# Side-chain substitutions in a minibinder against a ricin B lectin domain

The target was a ricin B lectin domain-containing protein from Zophobas morio, possibly a single domain of the full protein. Its site combined strands and loops, with hydrophobic side chains lying among charged ones. All structures and binding outcomes described here were computed, and none was measured.

Target sequence: MATASANVLHQTTQEDSIVIRSEKNDMVLTASSDSVFLERYNSSSSAQIWLVQSTLYGKIIVNVSNRKVLDVEGGAKTNNWITISRKGESTSQFWNINPDGTITNAGTNLALDVNMCNKLKLYPKHGKANQRFPIQLKNF

Starting 63-residue binder: MLLWIYRVTLEGNEATVVVEIDGRRRTKRFRLSDREAEELRRAMGEDPDSMITIFRLIRRKLR

Predicted structure:
């Protein structure tokens, strides 16, 4: 038997945590300071783990390493860059994680998009591989 | 087992799931009970707590 304390810790800390991969290049969303970028999967990196919190307006996607949330620099508009920022009430911080593999801004339906330079932006949804993000649930 | 979920579709009680299991991309089809299908349908777009439910259901069916 795992000790009672160890069981409680494992049961409470990991159920909603995900890793978000790009189907374009198989790298994963990784936070650094106020930026998010794609990097090779490292199962030991908390900067690659995201907590998904549901709200009435969509999902908030929180980075485990720094508690900042997935956001859009300058607001949820086409071609604006993806960033991370302190949790707030801006509509640029609410997302849908869709069964077709896309991740879309809840208010605009613009999609998370990996451009030709492997940078993350917001773009009209088309659902091709550069807008598809397979997920893995961490530690269960 | 390293499991990545790529896409899920549900037609009636048949779920089609594109996954990667231990590095290999696979397409799996599952016949679901009415309860399972309702749970998956709700999780796919209607229930704000759906992510864990989808993953747990799919992992269970793959075992």
């Amino acid at each position: 038997m795992a000790t009672a304390s160890a069981n409680v810790l494992h049961q409470t800390t990991q159920e909603d945590s995900i890793v978000i991969r790009s189907e374009k290049n198989d790298m994963v969303l990784t936070a650094s300071s106020d930026s998010v970028f794609l990097e090779r999967y490292n199962s030991s990196s908390s900067a690659q783990i995201w907590l998904v919190q549901s709200t009435l307006y969509g999902k908030i996607i929180v980075n485990v390493s720094n508690r900042k949330v997935l956001d859009v620099e300058g607001g949820a508009k086409t071609n604006n860059w993806i960033t991370i920022s302190r949790k707030g009430e801006s509509t640029s911080q609410f997302w849908n994680i869709n069964p077709d593999g896309t991740i879309t801004n809840a208010g605009t339906n613009l999609a998370l998009d990996v451009n030709m330079c492997n940078k993350l932006k917001l773009y009209p949804k088309h659902g091709k591989a550069n807008q598809r993000f397979p997920i893995q649930l961490k530690n269960f | 087992m390293l499991l990545w979920i790529y896409r899920v579709t549900l037609e009636g009680n048949e779920a089609t799931v594109v996954v990667e299991i231990d590095g290999r991309r696979r397409t799996k089809r599952f016949r679901l009970s009415d309860r399972e299908a309702e749970e998956l349908r709700r999780a796919m777009g209607e229930d704000p707590d759906s992510m864990i439910t989808i993953f747990r259901l799919i992992r269970r069916k793959l075992r």

Substitutions refer to the binder. Each mutant was made from, and compared with, the best design so far.

## Strand 1 and the ends of helix 2

The first mutant, I5L with P48S, was predicted to strengthen binding and became the best design so far. In strand 1, leucine kept isoleucine's backbone hydrogen bond to target I135. In the loop before helix 2, proline's backbone hydrogen bond to target S54 disappeared, and serine found no steady partner. Binder F55 gained packing on target I135, while binder R59 stopped packing on target F140. The helix may have settled differently, but neither substitution could be credited alone.

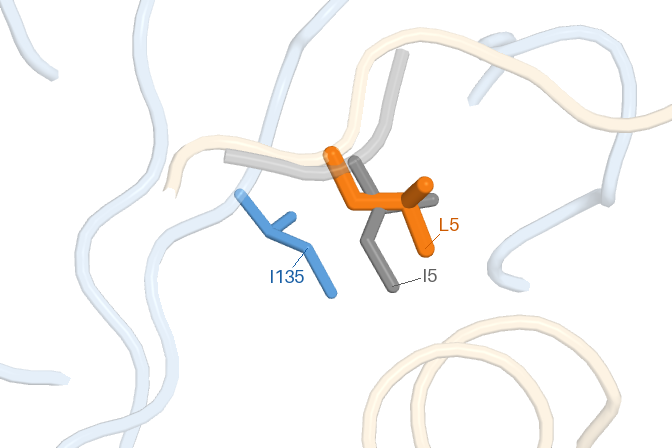
I5L beside target I135, with the old side chain in gray, the new one in orange and target residues in blue. These views use one predicted model apiece and draw its polar contacts as dashes; the discussion ignores those that don't recur across predictions.

Combining E39I and R59A left predicted binding about the same, and the pair was not kept. Position 39, in helix 1, had no steady target contact in either form. In helix 2, alanine traded arginine's hydrogen bond to target N139 for packing on target F140, and binder D49 gained a salt bridge with target K59.

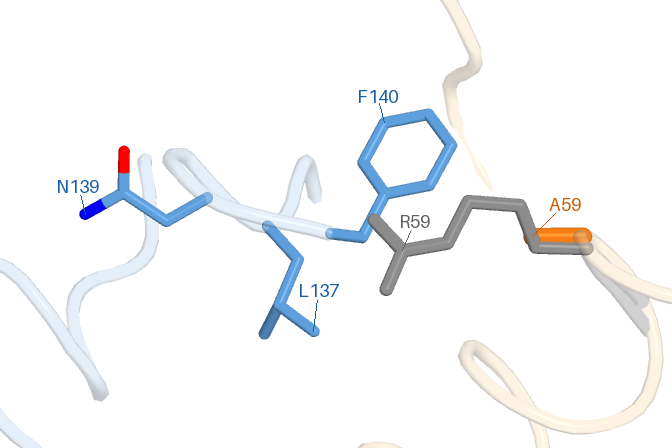
R59A near target L137, N139 and F140.

R7E underperformed in silico and was discarded. This strand 1 arginine had formed a salt bridge with target E23 and packed on target D100 and R132, despite sharing the latter's charge. Glutamate paired with R132 instead but lost E23, and binder M51 lost its packing on target I135. Removing an apparent repulsion did not seem to repay those losses.

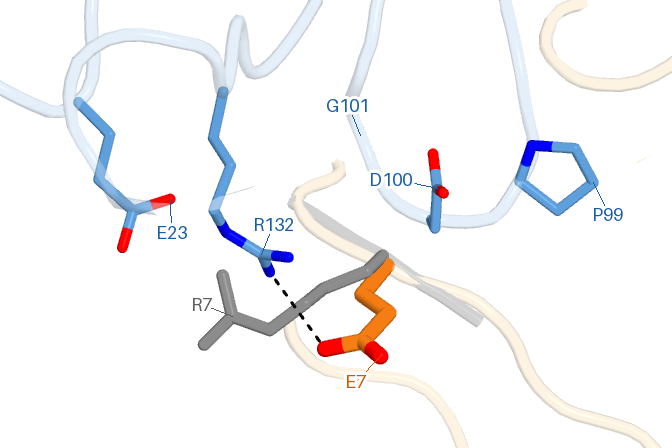
R7E among target E23, D100 and R132.

The mutant carrying R7K and E46D was predicted to weaken binding and was also dropped. Lysine kept the positive charge but only packed on target D100, while loop position 46 remained without a steady contact. The E23 salt bridge may have needed arginine's longer reach and broad guanidinium group, although E46D could have contributed.

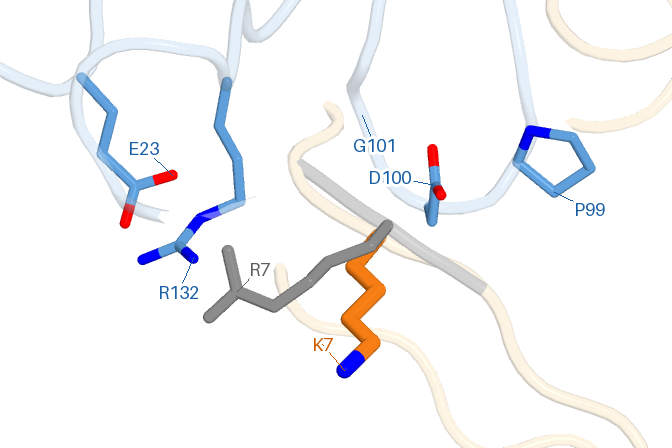
R7K with target E23, D100 and R132.

## Helix 2 and its neighbours

M44K with D49L made little difference in silico and was not adopted. In helix 1, methionine had packed on target P99, which lysine only grazed. Loop residue D49 had sat near the like-charged target D16, and leucine removed that charge while making slight contact with target S54 and K59. A small loss and a small gain may have cancelled.

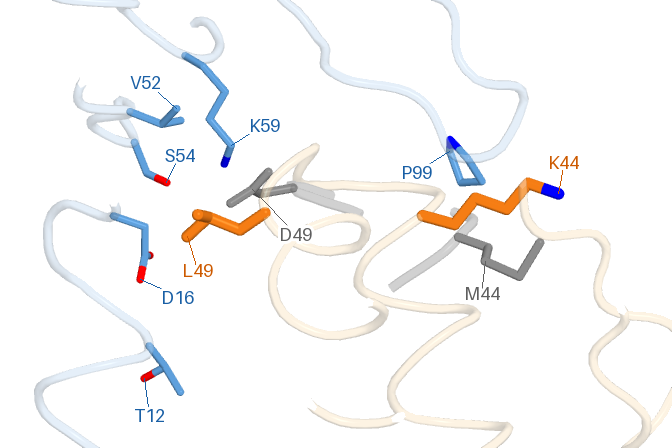
M44K and D49L near target D16, S54, K59 and P99.

I52R outperformed the best design so far in silico and replaced it. In helix 2, isoleucine had packed on target D16, I18, V52 and L137. Arginine formed a salt bridge with D16, hydrogen-bonded to the backbone of target E15, and packed on target E15, L137 and F140. Binder F55 and R59 gained packing on F140, and binder L2 took up a contact with target Q136 as F55 lost it. A polar side chain probably suited this acidic edge better than a purely hydrophobic one.

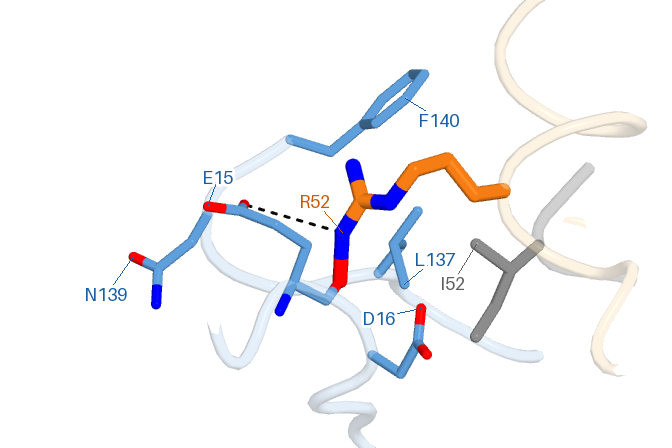
I52R near target E15, D16, L137 and F140, with the old binder laid onto the new pose.

Together, E20I and R52K were predicted to weaken binding sharply, and both were rejected. The mutant could not be placed reliably on the target, so its contacts were unknown. Isoleucine could not reproduce the salt bridge from E20, in strand 2, to target R21, and lysine might have replaced arginine poorly beside target D16. The two effects could not be separated.

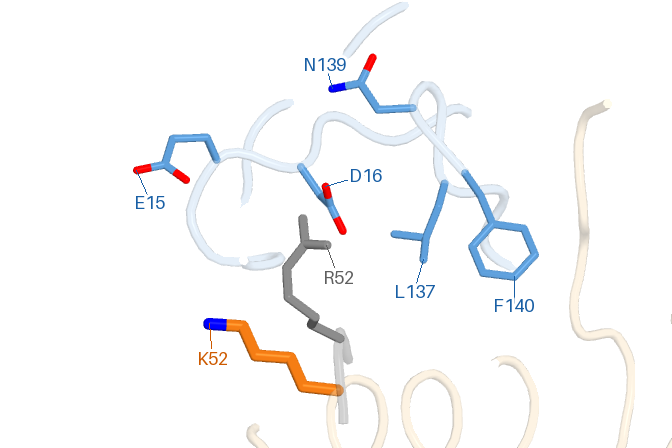
R52K with target E15, D16, L137 and F140.

## The aromatic contacts and nearby positions

W4F with S48P underperformed by a wide margin in silico and was not retained. The strand 1 tryptophan had packed on target V19, R21, Y41, P134, I135 and Q136, and the smaller phenylalanine no longer reached Y41. Serine 48 had by then acquired a backbone hydrogen bond to target K59, whereas proline, which lacks an amide hydrogen, merely brushed target S54 and K59. Either loss could have mattered.

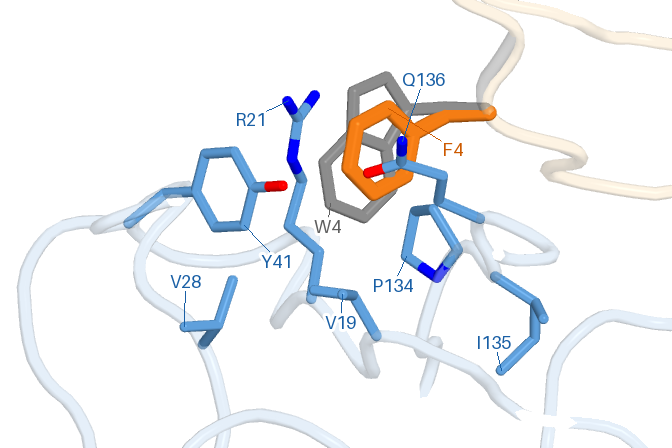
W4F among target V19, R21, Y41, P134, I135 and Q136.

Pairing S48T with F55Y was predicted to weaken binding, so the best design so far stood. Threonine packed on target V52 but gave up the hydrogen bond to target K59. In helix 2, tyrosine hydrogen-bonded to the backbone of target I135 and L137 and still packed on L137 and F140, but lost phenylalanine's packing on I135. Burying a hydroxyl may have cost more than its bonds returned, though the loop change was an equally possible cause.

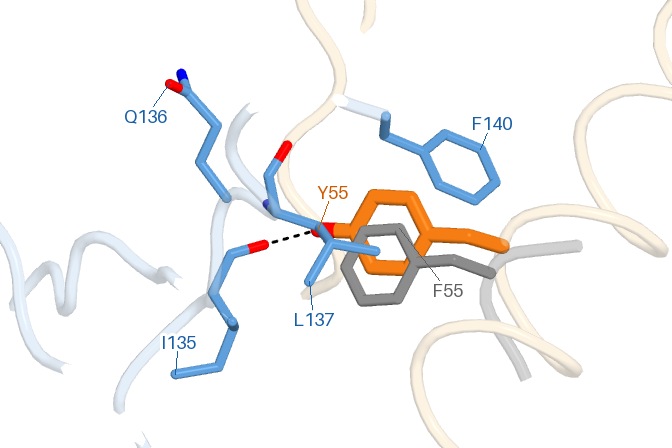
F55Y beside target I135, Q136, L137 and F140.

For Y6M with R7L, predicted binding weakened greatly, and the mutant was set aside. Methionine preserved packing on target E23 and P134 but lost tyrosine's hydrogen bond to target R21. Leucine packed only on target D100, without the E23 salt bridge. Strand 1 thus appeared to need polar groups against this charged patch.

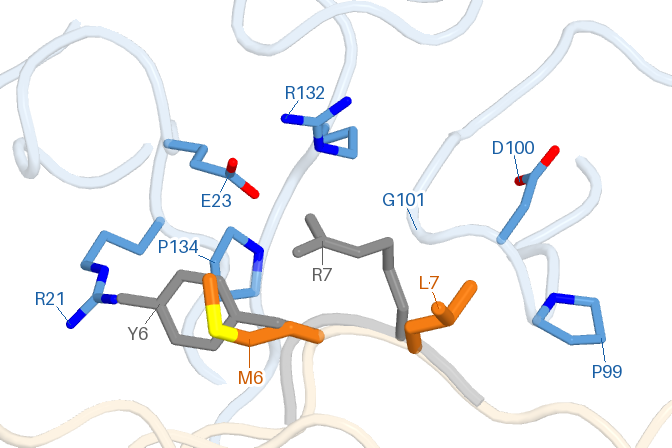
Y6M and R7L facing target R21, E23, D100, R132 and P134.

## The connecting loop and strand 3

The loop substitutions E46G and D47P were predicted to strengthen binding, and both were carried forward. Glutamate 46 had only skimmed target K59, and D47 and both new residues had no steady target contact. The contacts therefore did not explain the gain. Flexible glycine next to rigid proline may have favored a useful turn into helix 2.

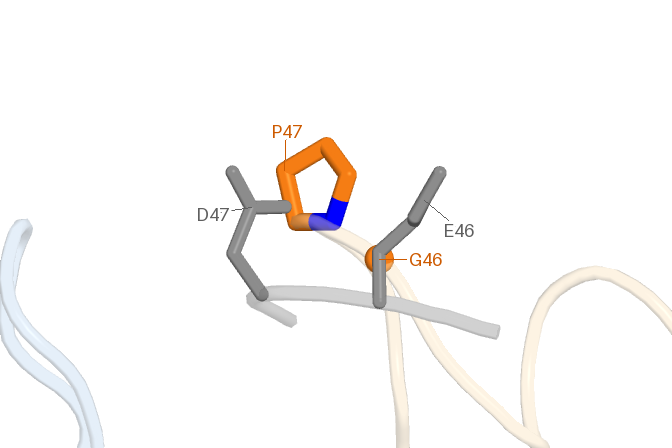
E46G and D47P, with no target residue close enough to be drawn.

R24V with R25K, both in strand 3, performed about as well in silico as the best design so far and was not kept. Position 24 made no steady target contact before or after, and lysine 25 preserved arginine's salt bridge with target E23.

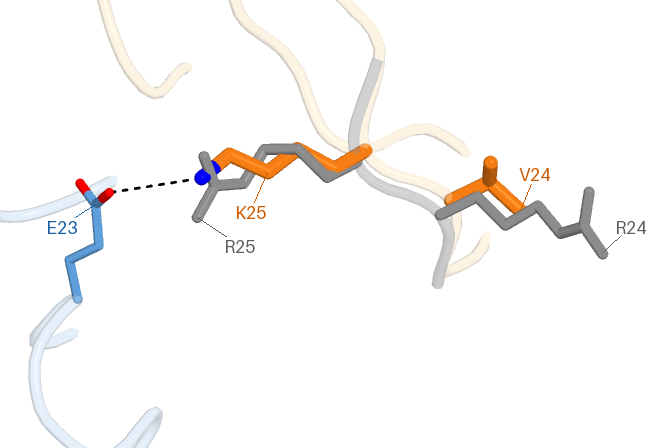
R24V and R25K with target E23.

## The helix 2 face and the edge of the sheet

Predicted binding hardly changed with D49M and M51L, which were not taken up. Methionine 49 exchanged a salt bridge with target K59 for a backbone hydrogen bond to it and packing on target I97, N98 and P99. In helix 2, leucine 51 packed on target I97 and I135 as methionine had. Binder R52 also gained a hydrogen bond to target Q14, yet the added contacts brought no net benefit.

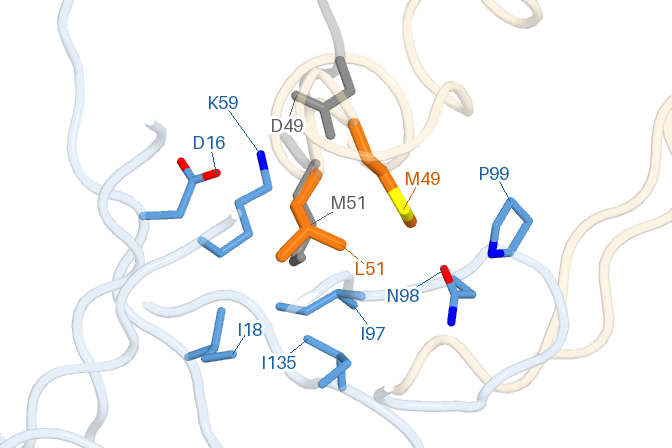
D49M and M51L near target K59, I97, N98, P99 and I135.

The L3F and F55L mutant underperformed severely in silico and was abandoned. Position 3, in strand 1, touched target I135 and Q136 only lightly in either form. Phenylalanine 55 had spanned target I135, Q136, L137 and F140, but leucine packed on L137 alone. New contacts from binder D49, M51 and R52 did not compensate. The missing ring was the likelier cause, although it was not tested separately.

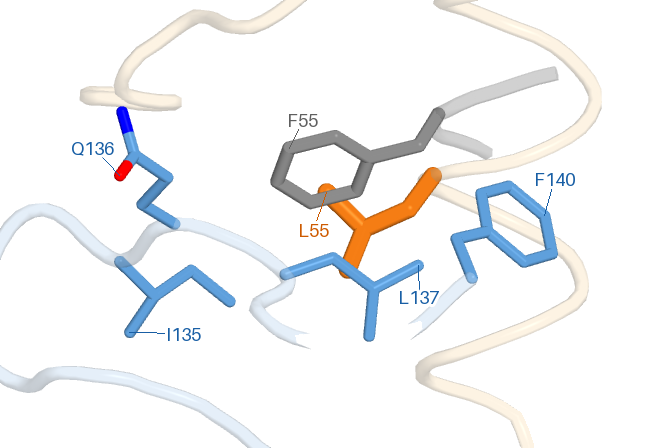
F55L beside target I135, Q136, L137 and F140.

R56N was essentially neutral in silico and was not retained. This helix 2 arginine had packed on target F140, which the shorter asparagine scarcely reached, suggesting that the contact contributed little.

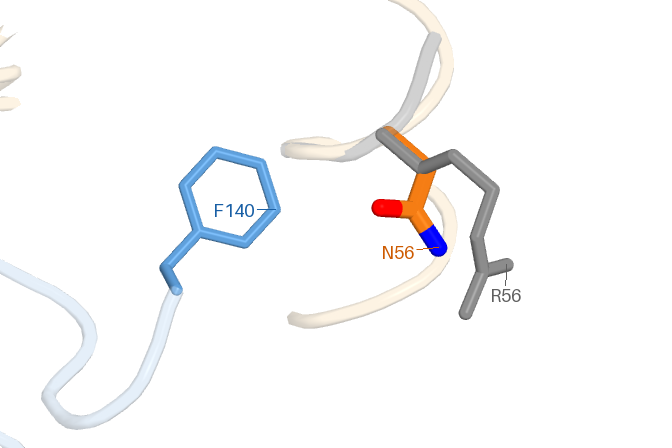
R56N next to target F140.

On its own, R25K left predicted binding much as it was, and arginine stayed. The salt bridge with target E23 again survived, so either basic side chain appeared adequate here.

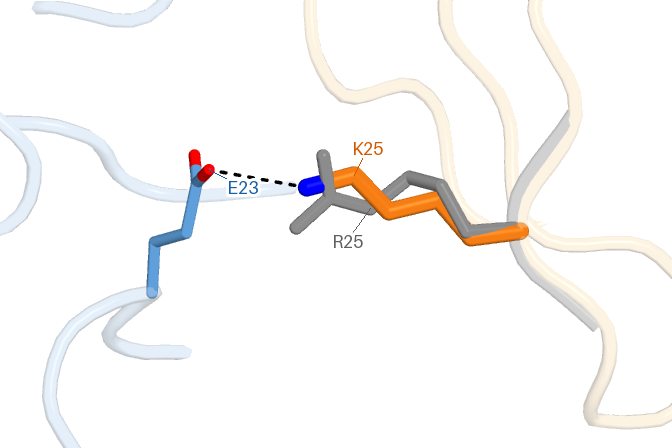
R25K opposite target E23.

R56S neither strengthened nor weakened predicted binding appreciably and was not adopted. Like asparagine, serine gave up most of the packing on target F140 at no evident cost.

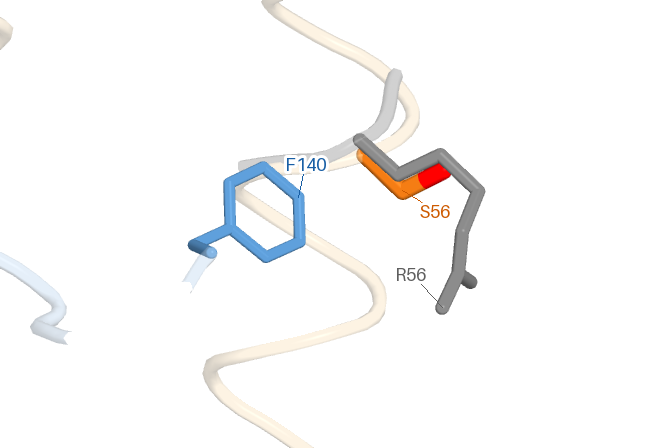
R56S alongside target F140.

M51L with R52N roughly matched the best design so far in silico and did not replace it. Leucine 51 made only faint contact around target I97 and I135. Asparagine lost the salt bridge with target D16 and the packing on F140, just grazing D16 and L137. The contacts did not explain this tolerance, which suggested that the earlier gain at position 52 did not rest on the salt bridge alone.

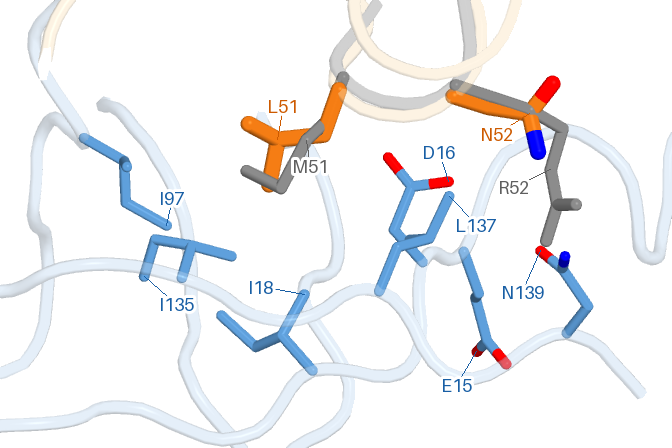
M51L and R52N near target D16, I97, I135 and L137.

## The resulting interface

The best design overall carried I5L, E46G, D47P, P48S and I52R. It far outperformed the starting binder in silico, with a confidently predicted interface.

Final sequence: MLLWLYRVTLEGNEATVVVEIDGRRRTKRFRLSDREAEELRRAMGGPSDSMRTIFRLIRRKLR

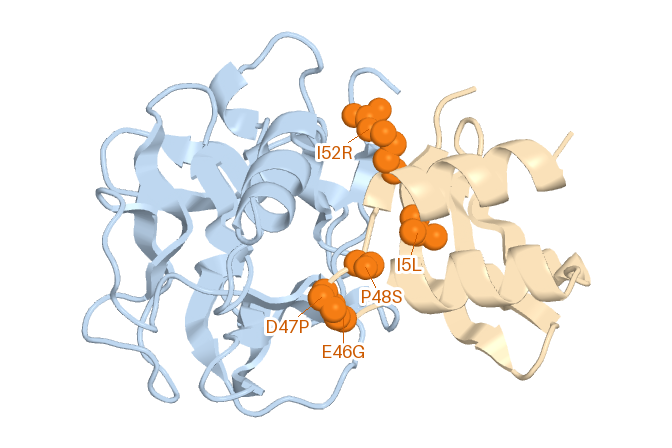
The whole final complex, with the target in pale blue, the binder in pale orange and side chains that differ from the start as orange spheres.

The predictions favored a binder whose first strand made backbone hydrogen bonds from positions 5 and 8 to target I135 and P99. They favored large aromatic side chains at W4, against target V19, Y41 and P134, and at F55, against target I135, L137 and F140. The charged patch was best met by binder Y6 and E20 at target R21, and by arginine at 7 and either arginine or lysine at 25 for target E23. Position 51 accepted methionine or leucine near target I97, position 52 suited arginine and tolerated asparagine, and the preceding loop did best with G46, P47 and S48. Positions 49, 56 and 59 appeared permissive.

The changes to avoid were replacing R7, shrinking the rings at 4 or 55, adding a hydroxyl at 55, placing proline or threonine at 48, and removing the polar groups at 6 or 20. Only the first was supported by a single substitution, and the rest were inferred from paired ones.